Q: What is the target?

A: It is the lichenan-specific phosphotransferase enzyme IIA component, part of a bacterial sugar uptake system.

Q: Here is the target sequence: MEEIININEVAMEVILHAGDGRMKIDEALEKMAIFDFEYADKLLKEAKQEILQAHNAQTKVIQAQVSGEQFEYSLLFVHAQDTVMTITTELRMVQKMEPIFKALYQRSKGE

And here is the starting nanobody: DVQLVESGGGLVQPGGSLRLSCAASGRDFSINLMGWFRQAPGKEREFIGAIFWSDGIIYYALSEKGRFTISRDNSKNTLYLQMNSLRPEDTAVYYCAAEVEILDYGSLYVYWGQGTLVTVSS

Co-folded model of the target and the binder:
């Protein structure tokens, strides 16, 4: 018996995982603001795992299409794709900025 | 912060009906998307359906059931799930979830309610 992929179920799975990732990114920034970079790094790792889960859900649709399954257009799924891509960008930006924050903190400690 | 509170669950006989509510409250937020989920004991969480708040367009995961209808009251920030012709296999904890814009940040966040138990039994 073939498993039936419901695109709206996939879309919600993507949205939920991406949203959880965003919350961890925001919490990581809060920890950076009090110079807790070790805990911030833990939270960013967790955010990356949530984003990977969102991408894995999208992959289910791609794999079904490769196997010949067709899906109706879904604005919910379009929103899901926009959401995960936006949050992926947020993670990458925070990861790029973190070394800058660490360097500034180290200089302030050296006084 | 935004809080979601589900209500309306309880014990009902097979063939009966229940209407679940999920009220969103908080400061300086707007709802983008709200939806219903359920989780039966020992099973994975199951998506029921969701509604885009701005235009009211509804997306169902289980359209073949035909027994569940999603609606909202925009003025009360409240999502509803009307469940008819209930069966024992509908027994589960029912959750709402919302994707909400927090106006101070301009970002979308996901919030969950604590759930409300629906038991369908003779």
């Amino acid at each position: 018996m073939e498993e039936i992929i419901n695109i709206n179920e996939v879309a919600m799975e993507v949205i939920l995982h991406a949203g959880d990732g965003r919350m961890k990114i925001d919490e990581a920034l809060e920890k950076m603001a009090i110079f807790d970079f070790e805990y911030a790094d833990k939270l960013l790792k967790e955010a990356k795992q949530e984003i990977l889960q969102a991408h894995n859900a999208q992959t289910k649709v791609i794999q079904a299409q490769v196997s010949g399954e067709q899906f109706e257009y879904s604005l919910l799924f379009v929103h899901a794709q926009d959401t995960v891509m936006t949050i992926t960008t947020e993670l990458r930006m925070v990861q790029k900025m973190e070394p800058i924050f660490k360097a500034l903190y180290q200089r302030s400690k050296g006084e | 912060d935004v809080q979601l509170v589900e209500s309306g669950g309880g014990l009902v006989q097979p063939g009966g009906s229940l209407r679940l509510s999920c009220a969103a409250s908080g400061r300086d937020f707007s709802i983008n998307l709200m939806g219903w989920f359920r989780q039966a004991p020992g099973k994975e969480r199951e998506f029921i359906g969701a509604i885009f708040w701005s235009d009211g367009i509804i997306y169902y995961a289980l359209s073949e059931k035909g027994r569940f209808t999603i609606s909202r009251d925009n003025s009360k920030n409240t999502l509803y799930l009307q469940m008819n012709s209930l069966r024992p296999e509908d027994t589960a904890v029912y959750y709402c979830a919302a994707e909400v814009e927090i106006l101070d940040y301009g970002s979308l966040y996901v919030y969950w309610g604590q759930g409300t138990l629906v038991t369908v039994s003779s």

Where do they meet?

A: On a mostly helical surface. The nanobody's framework covers target M12 and L16, CDR2 lies against target L75, L76 and H79, and CDR3 reaches target R22, M23, D26 and H79. Numbering is sequential along each chain, with no antibody scheme. All structures and binding effects here are computed, so experiments might show something different.

Q: How does A50W/L108W fare? Binder A50 grazes target M12, and the L108 backbone hydrogen-bonds to target R22.

A: This mutant is expected to reduce affinity sharply. No reliable bound arrangement emerges, so crowding by the tryptophans is only a guess. The starting design remains the baseline.

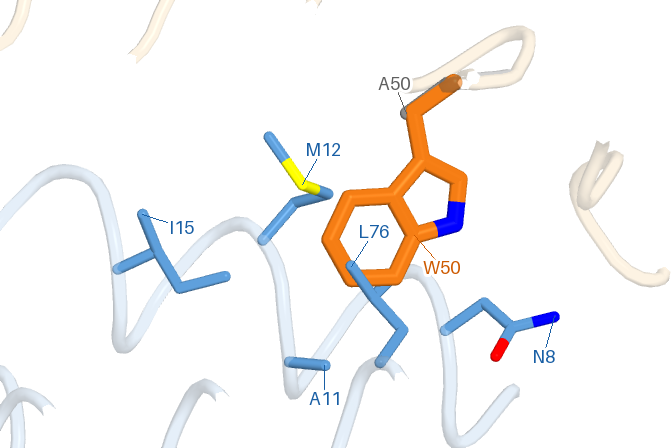
A50W overlaid on the earlier pose, with the old side chain gray, the new one orange, and target N8, M12, I15 and L76 blue. Each close-up shows one of several predicted models, with close polar atoms joined by dashes; a bond that most other predictions lack is treated as absent in the text.

Q: What about D55G, at a CDR2 position with no stable target contact?

A: Affinity is expected to stay about the same. Glycine makes no lasting contact either, and the baseline stands.

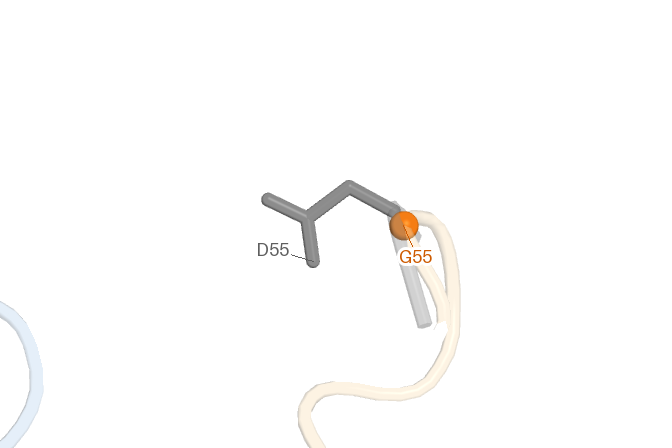
D55G, with no target residue near enough to draw.

Q: And A97F, where the CDR3 alanine just brushes target L16?

A: That substitution is expected to enhance affinity, and it joins the baseline. F97 rests against target M12, probably filling hydrophobic space that alanine leaves open. Binder Y59 and Y60 also gain hydrogen bonds to target L75 and N8, although binder V110 and Y111 lose packing.

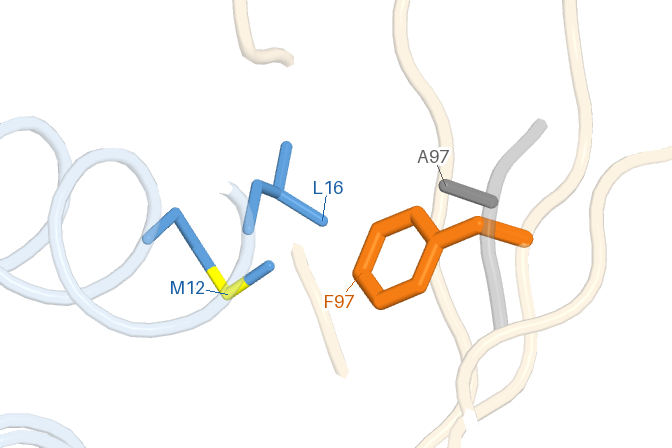
A97F beside target M12 and L16.

Q: What does N32Y/Y59W do? Binder N32 now skims target H79, while Y59 touches target N8, S74, L75 and L76 and hydrogen-bonds to the L75 backbone.

A: The pair is expected to reduce affinity. Y32 packs against target H79 and W59 reaches target M12, but the bond to L75 disappears and binder L33, F47 and F52 each lose contact. The larger rings may displace their neighbours.

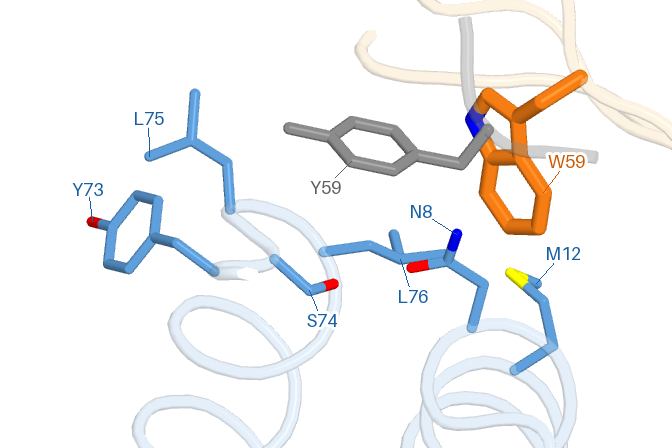
Y59W among target N8, M12, L75 and L76.

Q: In F97A/L108F, the old residues meet target M12 and, through the backbone, R22. What follows?

A: It is expected to reduce affinity, so the baseline keeps F97. A97 only grazes target L16, the hydrogen bonds from binder Y59 and Y60 go, and F108 retains the backbone bond. Losing the ring at 97 plausibly costs more than F108 returns.

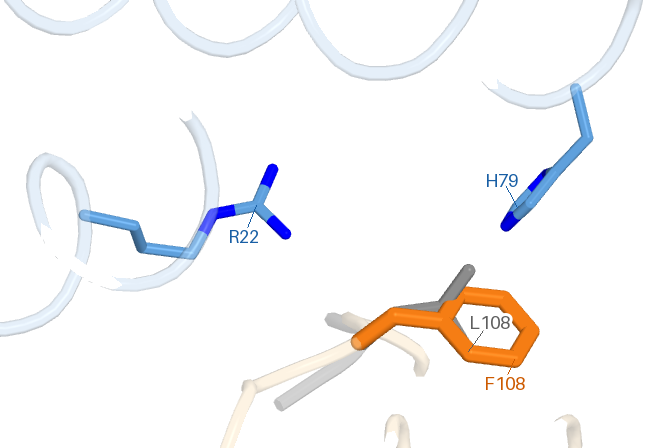
L108F near target R22 and H79.

Q: How about N32T/Y59L/V110Y? N32 and V110 lightly touch target H79 and L16, and Y59 spans target N8 and S74 through L76.

A: Together they are expected to reduce affinity. T32 has no stable contact, and L59 keeps only packing against target L75 and L76. Y110 reaches target I15 and G19, but binder Y109 loses its packing against R22 and M23, perhaps because the added bulk shifts CDR3.

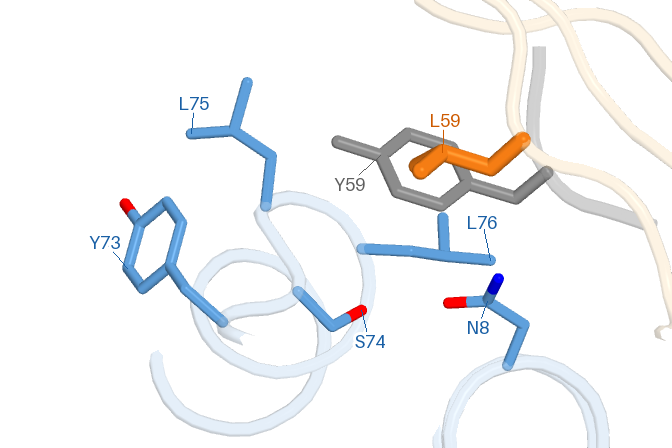
Y59L with target N8, S74, L75 and L76.

Q: And I57E/S107G? I57 has no steady partner, and S107 grazes target R22.

A: Little change in affinity is expected, and neither is kept. E57 stays clear of the target and G107 still grazes R22, consistent with peripheral positions. Binder Y59 loses its hydrogen bond at no evident cost.

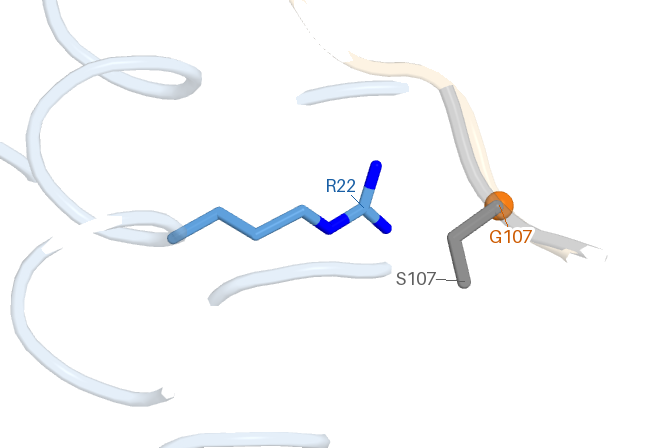
S107G beside target R22.

Q: What of F97A/L108Q/V110I? F97 lies against target M12, the L108 backbone bonds to target R22, and V110 brushes target L16.

A: This mutant is expected to enhance affinity and becomes the baseline. A97 makes no stable contact, Q108 keeps the backbone bond, and I110 packs against L16. Since alanine alone is less favourable than phenylalanine at 97, the gain likely comes from the other substitutions. Isoleucine adds hydrophobic reach and glutamine may suit the polar surroundings of R22, but their shares cannot be separated.

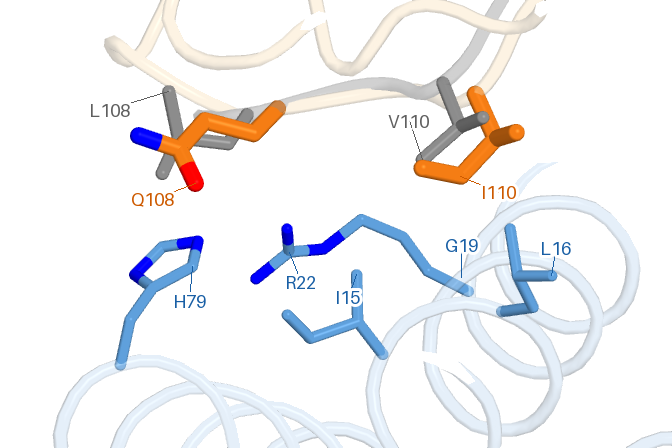
V110I and L108Q with target I15, L16, G19 and R22.

Q: What happens with E99S/Q108W? Binder E99 packs against and hydrogen-bonds to target H79, and Q108 has the backbone bond to target R22.

A: It is expected to reduce affinity greatly. S99 loses H79, and W108 trades the backbone bond for packing against target G19, T83 and I87. Binder S107 picks up a bond to R22, but these additions apparently cannot replace the original polar contacts.

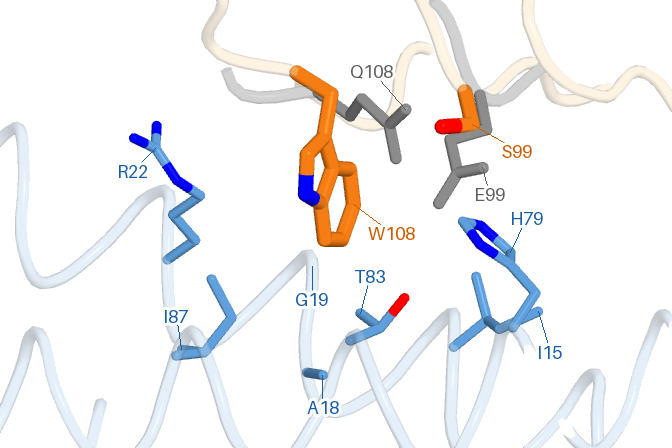
Q108W and E99S with target G19, R22, H79, T83 and I87.

Q: And Y59A/Y105R? Y59 covers target N8, L75 and L76, while Y105 in CDR3 has no steady contact.

A: These are expected to enhance affinity, and both enter the baseline. A59 touches target L76, and R105 forms a salt bridge with target E30. Binder F47 and I57 now reach target L76 and L75, and binder S107 bonds to target D26. The small alanine may let its neighbours settle onto the leucines, though either substitution could supply the gain.

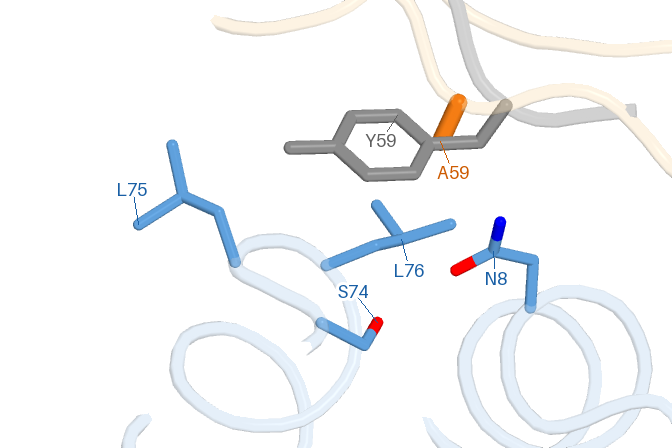
Y59A near target N8, S74, L75 and L76.

Q: How does E99H/Y109F compare? E99 holds target H79, while Y109 lies against target M23 and D26 and hydrogen-bonds to D26.

A: The mutant is expected to reduce affinity. H99 only skims H79 and its surroundings. F109 keeps the packing without the hydrogen bond, and binder R105 gains a salt bridge to D26. Either lost bond could explain the decline.

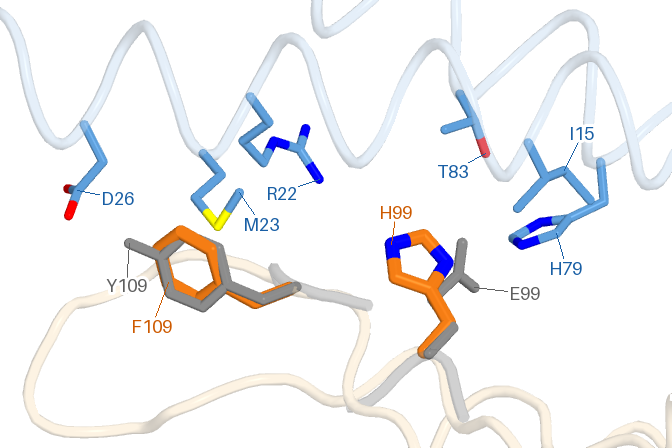
Y109F and E99H with target M23, D26 and H79.

Q: What about R105N/Y109F, where the old residues bond to target E30 and D26?

A: It is expected to leave affinity roughly unchanged, so the baseline stays. N105 loses the salt bridge, and F109 packs against target R22, M23 and D26. Both bonds seem dispensable, although extra packing by binder I110 may compensate. That points toward E99H as the previous mutant's problem.

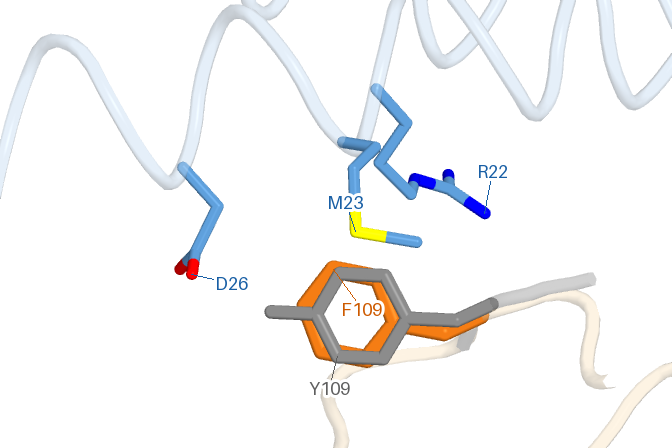
Y109F against target R22, M23 and D26.

Q: And E99P/I110T? E99 bonds to target H79, and I110 now sits against target G19.

A: This pair is expected to reduce affinity severely. P99 barely reaches target M12 and I15, T110 only brushes target L16 and G19, and binder N32 also loses its bond to H79. Proline cannot replace glutamate's hydrogen bond and may distort CDR3, while threonine offers less hydrophobic surface.

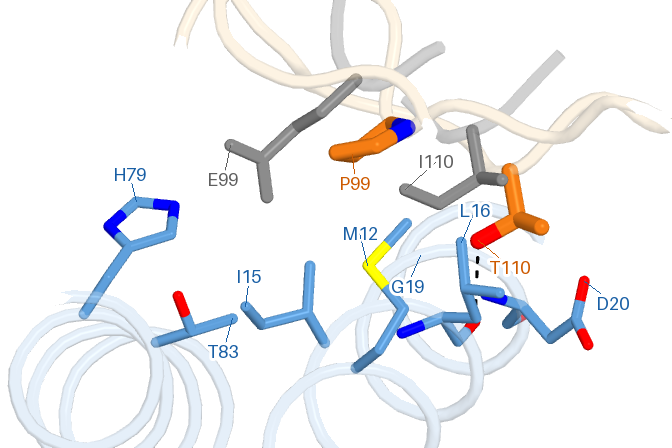
E99P and I110T with target M12, I15, L16, G19 and H79.

Q: What does Y109R/I110A do, given that Y109 meets target M23 and D26, and I110 meets target G19?

A: It is expected to reduce affinity. R109 keeps the packing and forms a salt bridge with D26, and A110 touches target L16 and G19. Binder F52 loses target H79, but otherwise the contacts do little to explain the decline.

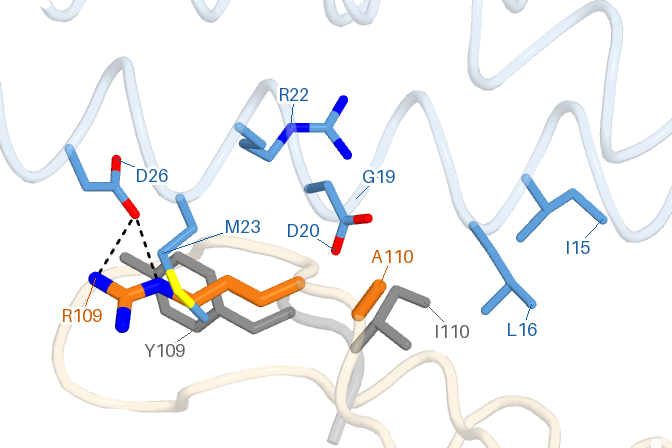
Y109R and I110A with target L16, G19, M23 and D26.

Q: How about F52I/R105Q? F52 in CDR2 spans target L75, L76 and H79, and R105 pairs with target E30.

A: These substitutions are expected to reduce affinity. I52 reaches only L75, Q105 has no stable contact, and binder N32 loses its bond to H79. Because losing the salt bridge is tolerated in R105N/Y109F, the missing aromatic ring is the likelier cause.

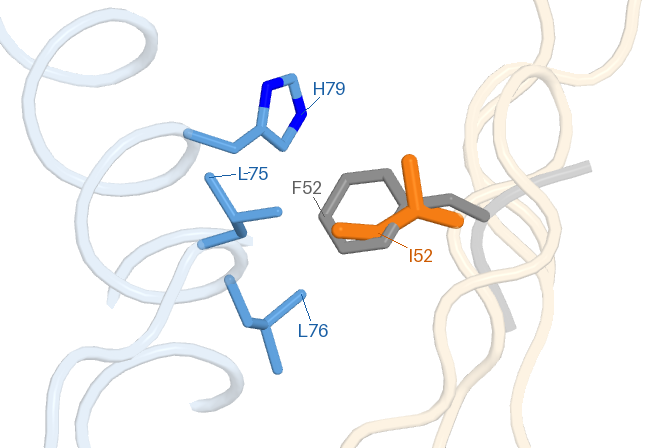
F52I beside target L75, L76 and H79.

Q: And N32Q/I57F? N32 in CDR1 hydrogen-bonds to target H79, and I57 touches target L75.

A: Affinity is expected to hold about level, and neither is adopted. Q32 packs against H79 in place of the bond, and F57 still meets L75, suggesting some latitude at both positions.

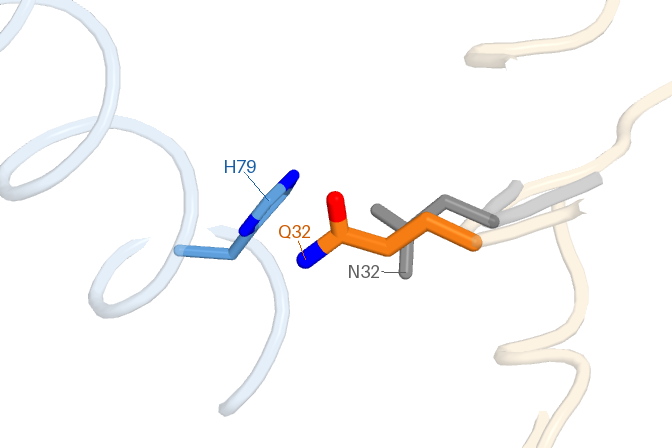
N32Q next to target H79.

Q: What of D55G/Q108L? D55 has no steady partner, and the Q108 backbone bonds to target R22.

A: No appreciable shift in affinity is expected, leaving the baseline in place. G55 stays free, and L108 keeps the bond, which needs no particular side chain. Binder N32, R105 and S107 lose polar contacts, so those may contribute little.

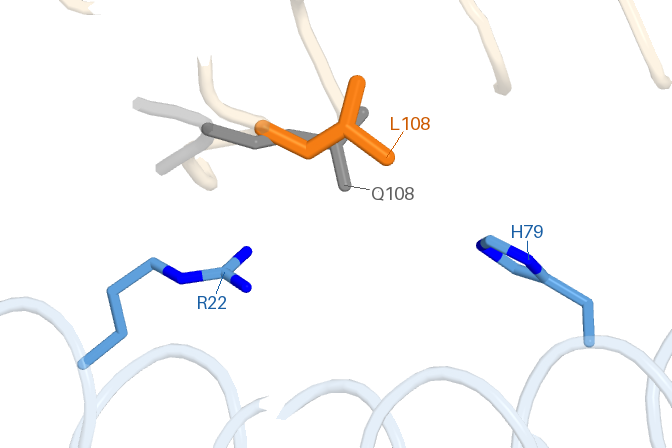
Q108L near target R22 and H79.

Q: How does E99L/Y109V fare? E99 bonds to target H79, and Y109 engages target M23 and D26.

A: It is expected to reduce affinity by a wide margin. L99 merely grazes target I15 and H79, and V109 keeps only M23. Leucine cannot hydrogen-bond to the histidine through its side chain, and valine is probably too short to cover the tyrosine's patch.

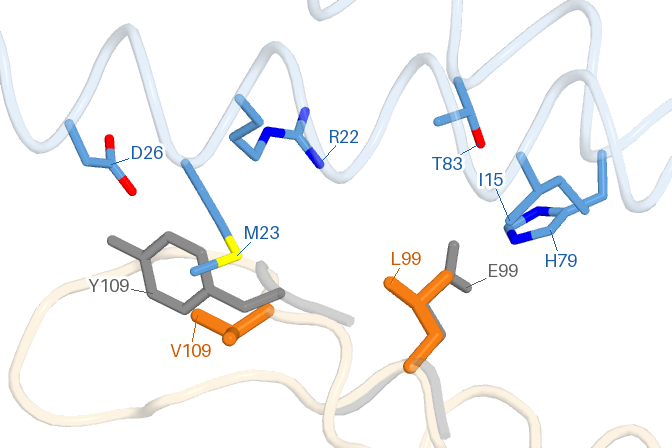
Y109V and E99L with target I15, M23, D26 and H79.

Q: And A59Y/I110A, where A59 touches target L76 and I110 touches target G19?

A: The combination is expected to reduce affinity. Y59 adds target N8, and A110 meets target L16 and G19, but binder F47 and I57 lose target L76 and L75. This fits tyrosine holding its neighbours off the leucines, although I110A may share the cost.

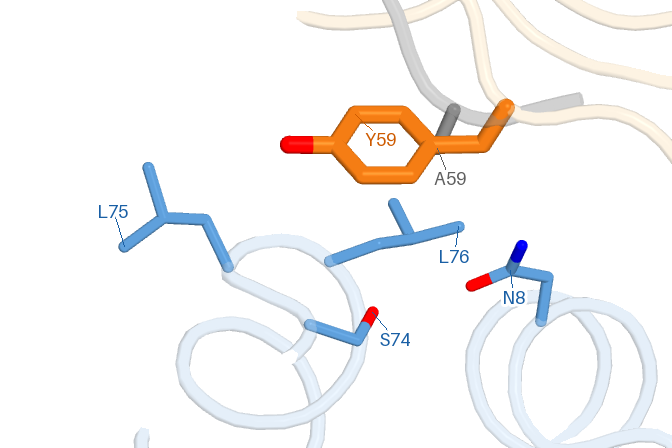
A59Y with target N8, S74, L75 and L76.

Q: Which design is best overall?

A: The one carrying Y59A/Y105R/L108Q/V110I. It is expected to enhance affinity greatly over the start, though confidence in its modelled interface is only moderate.

Its sequence is: DVQLVESGGGLVQPGGSLRLSCAASGRDFSINLMGWFRQAPGKEREFIGAIFWSDGIIAYALSEKGRFTISRDNSKNTLYLQMNSLRPEDTAVYYCAAEVEILDRGSQYIYWGQGTLVTVSS

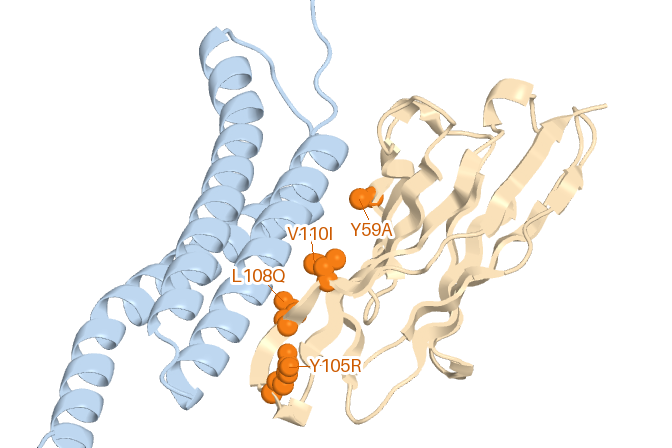
The final complex, with the target pale blue, the binder pale orange and side chains that differ from the start as orange spheres.

Q: What does this target want from a binder?

A: The predictions favor hydrophobic cover for target M12, L16, L75 and L76, supplied by framework F37, F47 and W112 and an aromatic F52. They also favor binder E99 hydrogen-bonded to target H79. Every mutant replacing it has lower predicted affinity, although each carries a second substitution.

Elsewhere in the binder, they favor an aromatic ring at 109 against target M23 and D26, isoleucine at 110 near target L16 and G19, and a residue such as glutamine or leucine at 108 that preserves the backbone bond to target R22. Alanine at 59 appears to leave room for neighbouring contacts, while the salt bridge from 105 looks optional and positions 55 and 57 seem tolerant.

They weigh against tryptophan at 108, bulky residues at 59, and shrinking 52 or 110, with the caution that these lessons come from combined substitutions.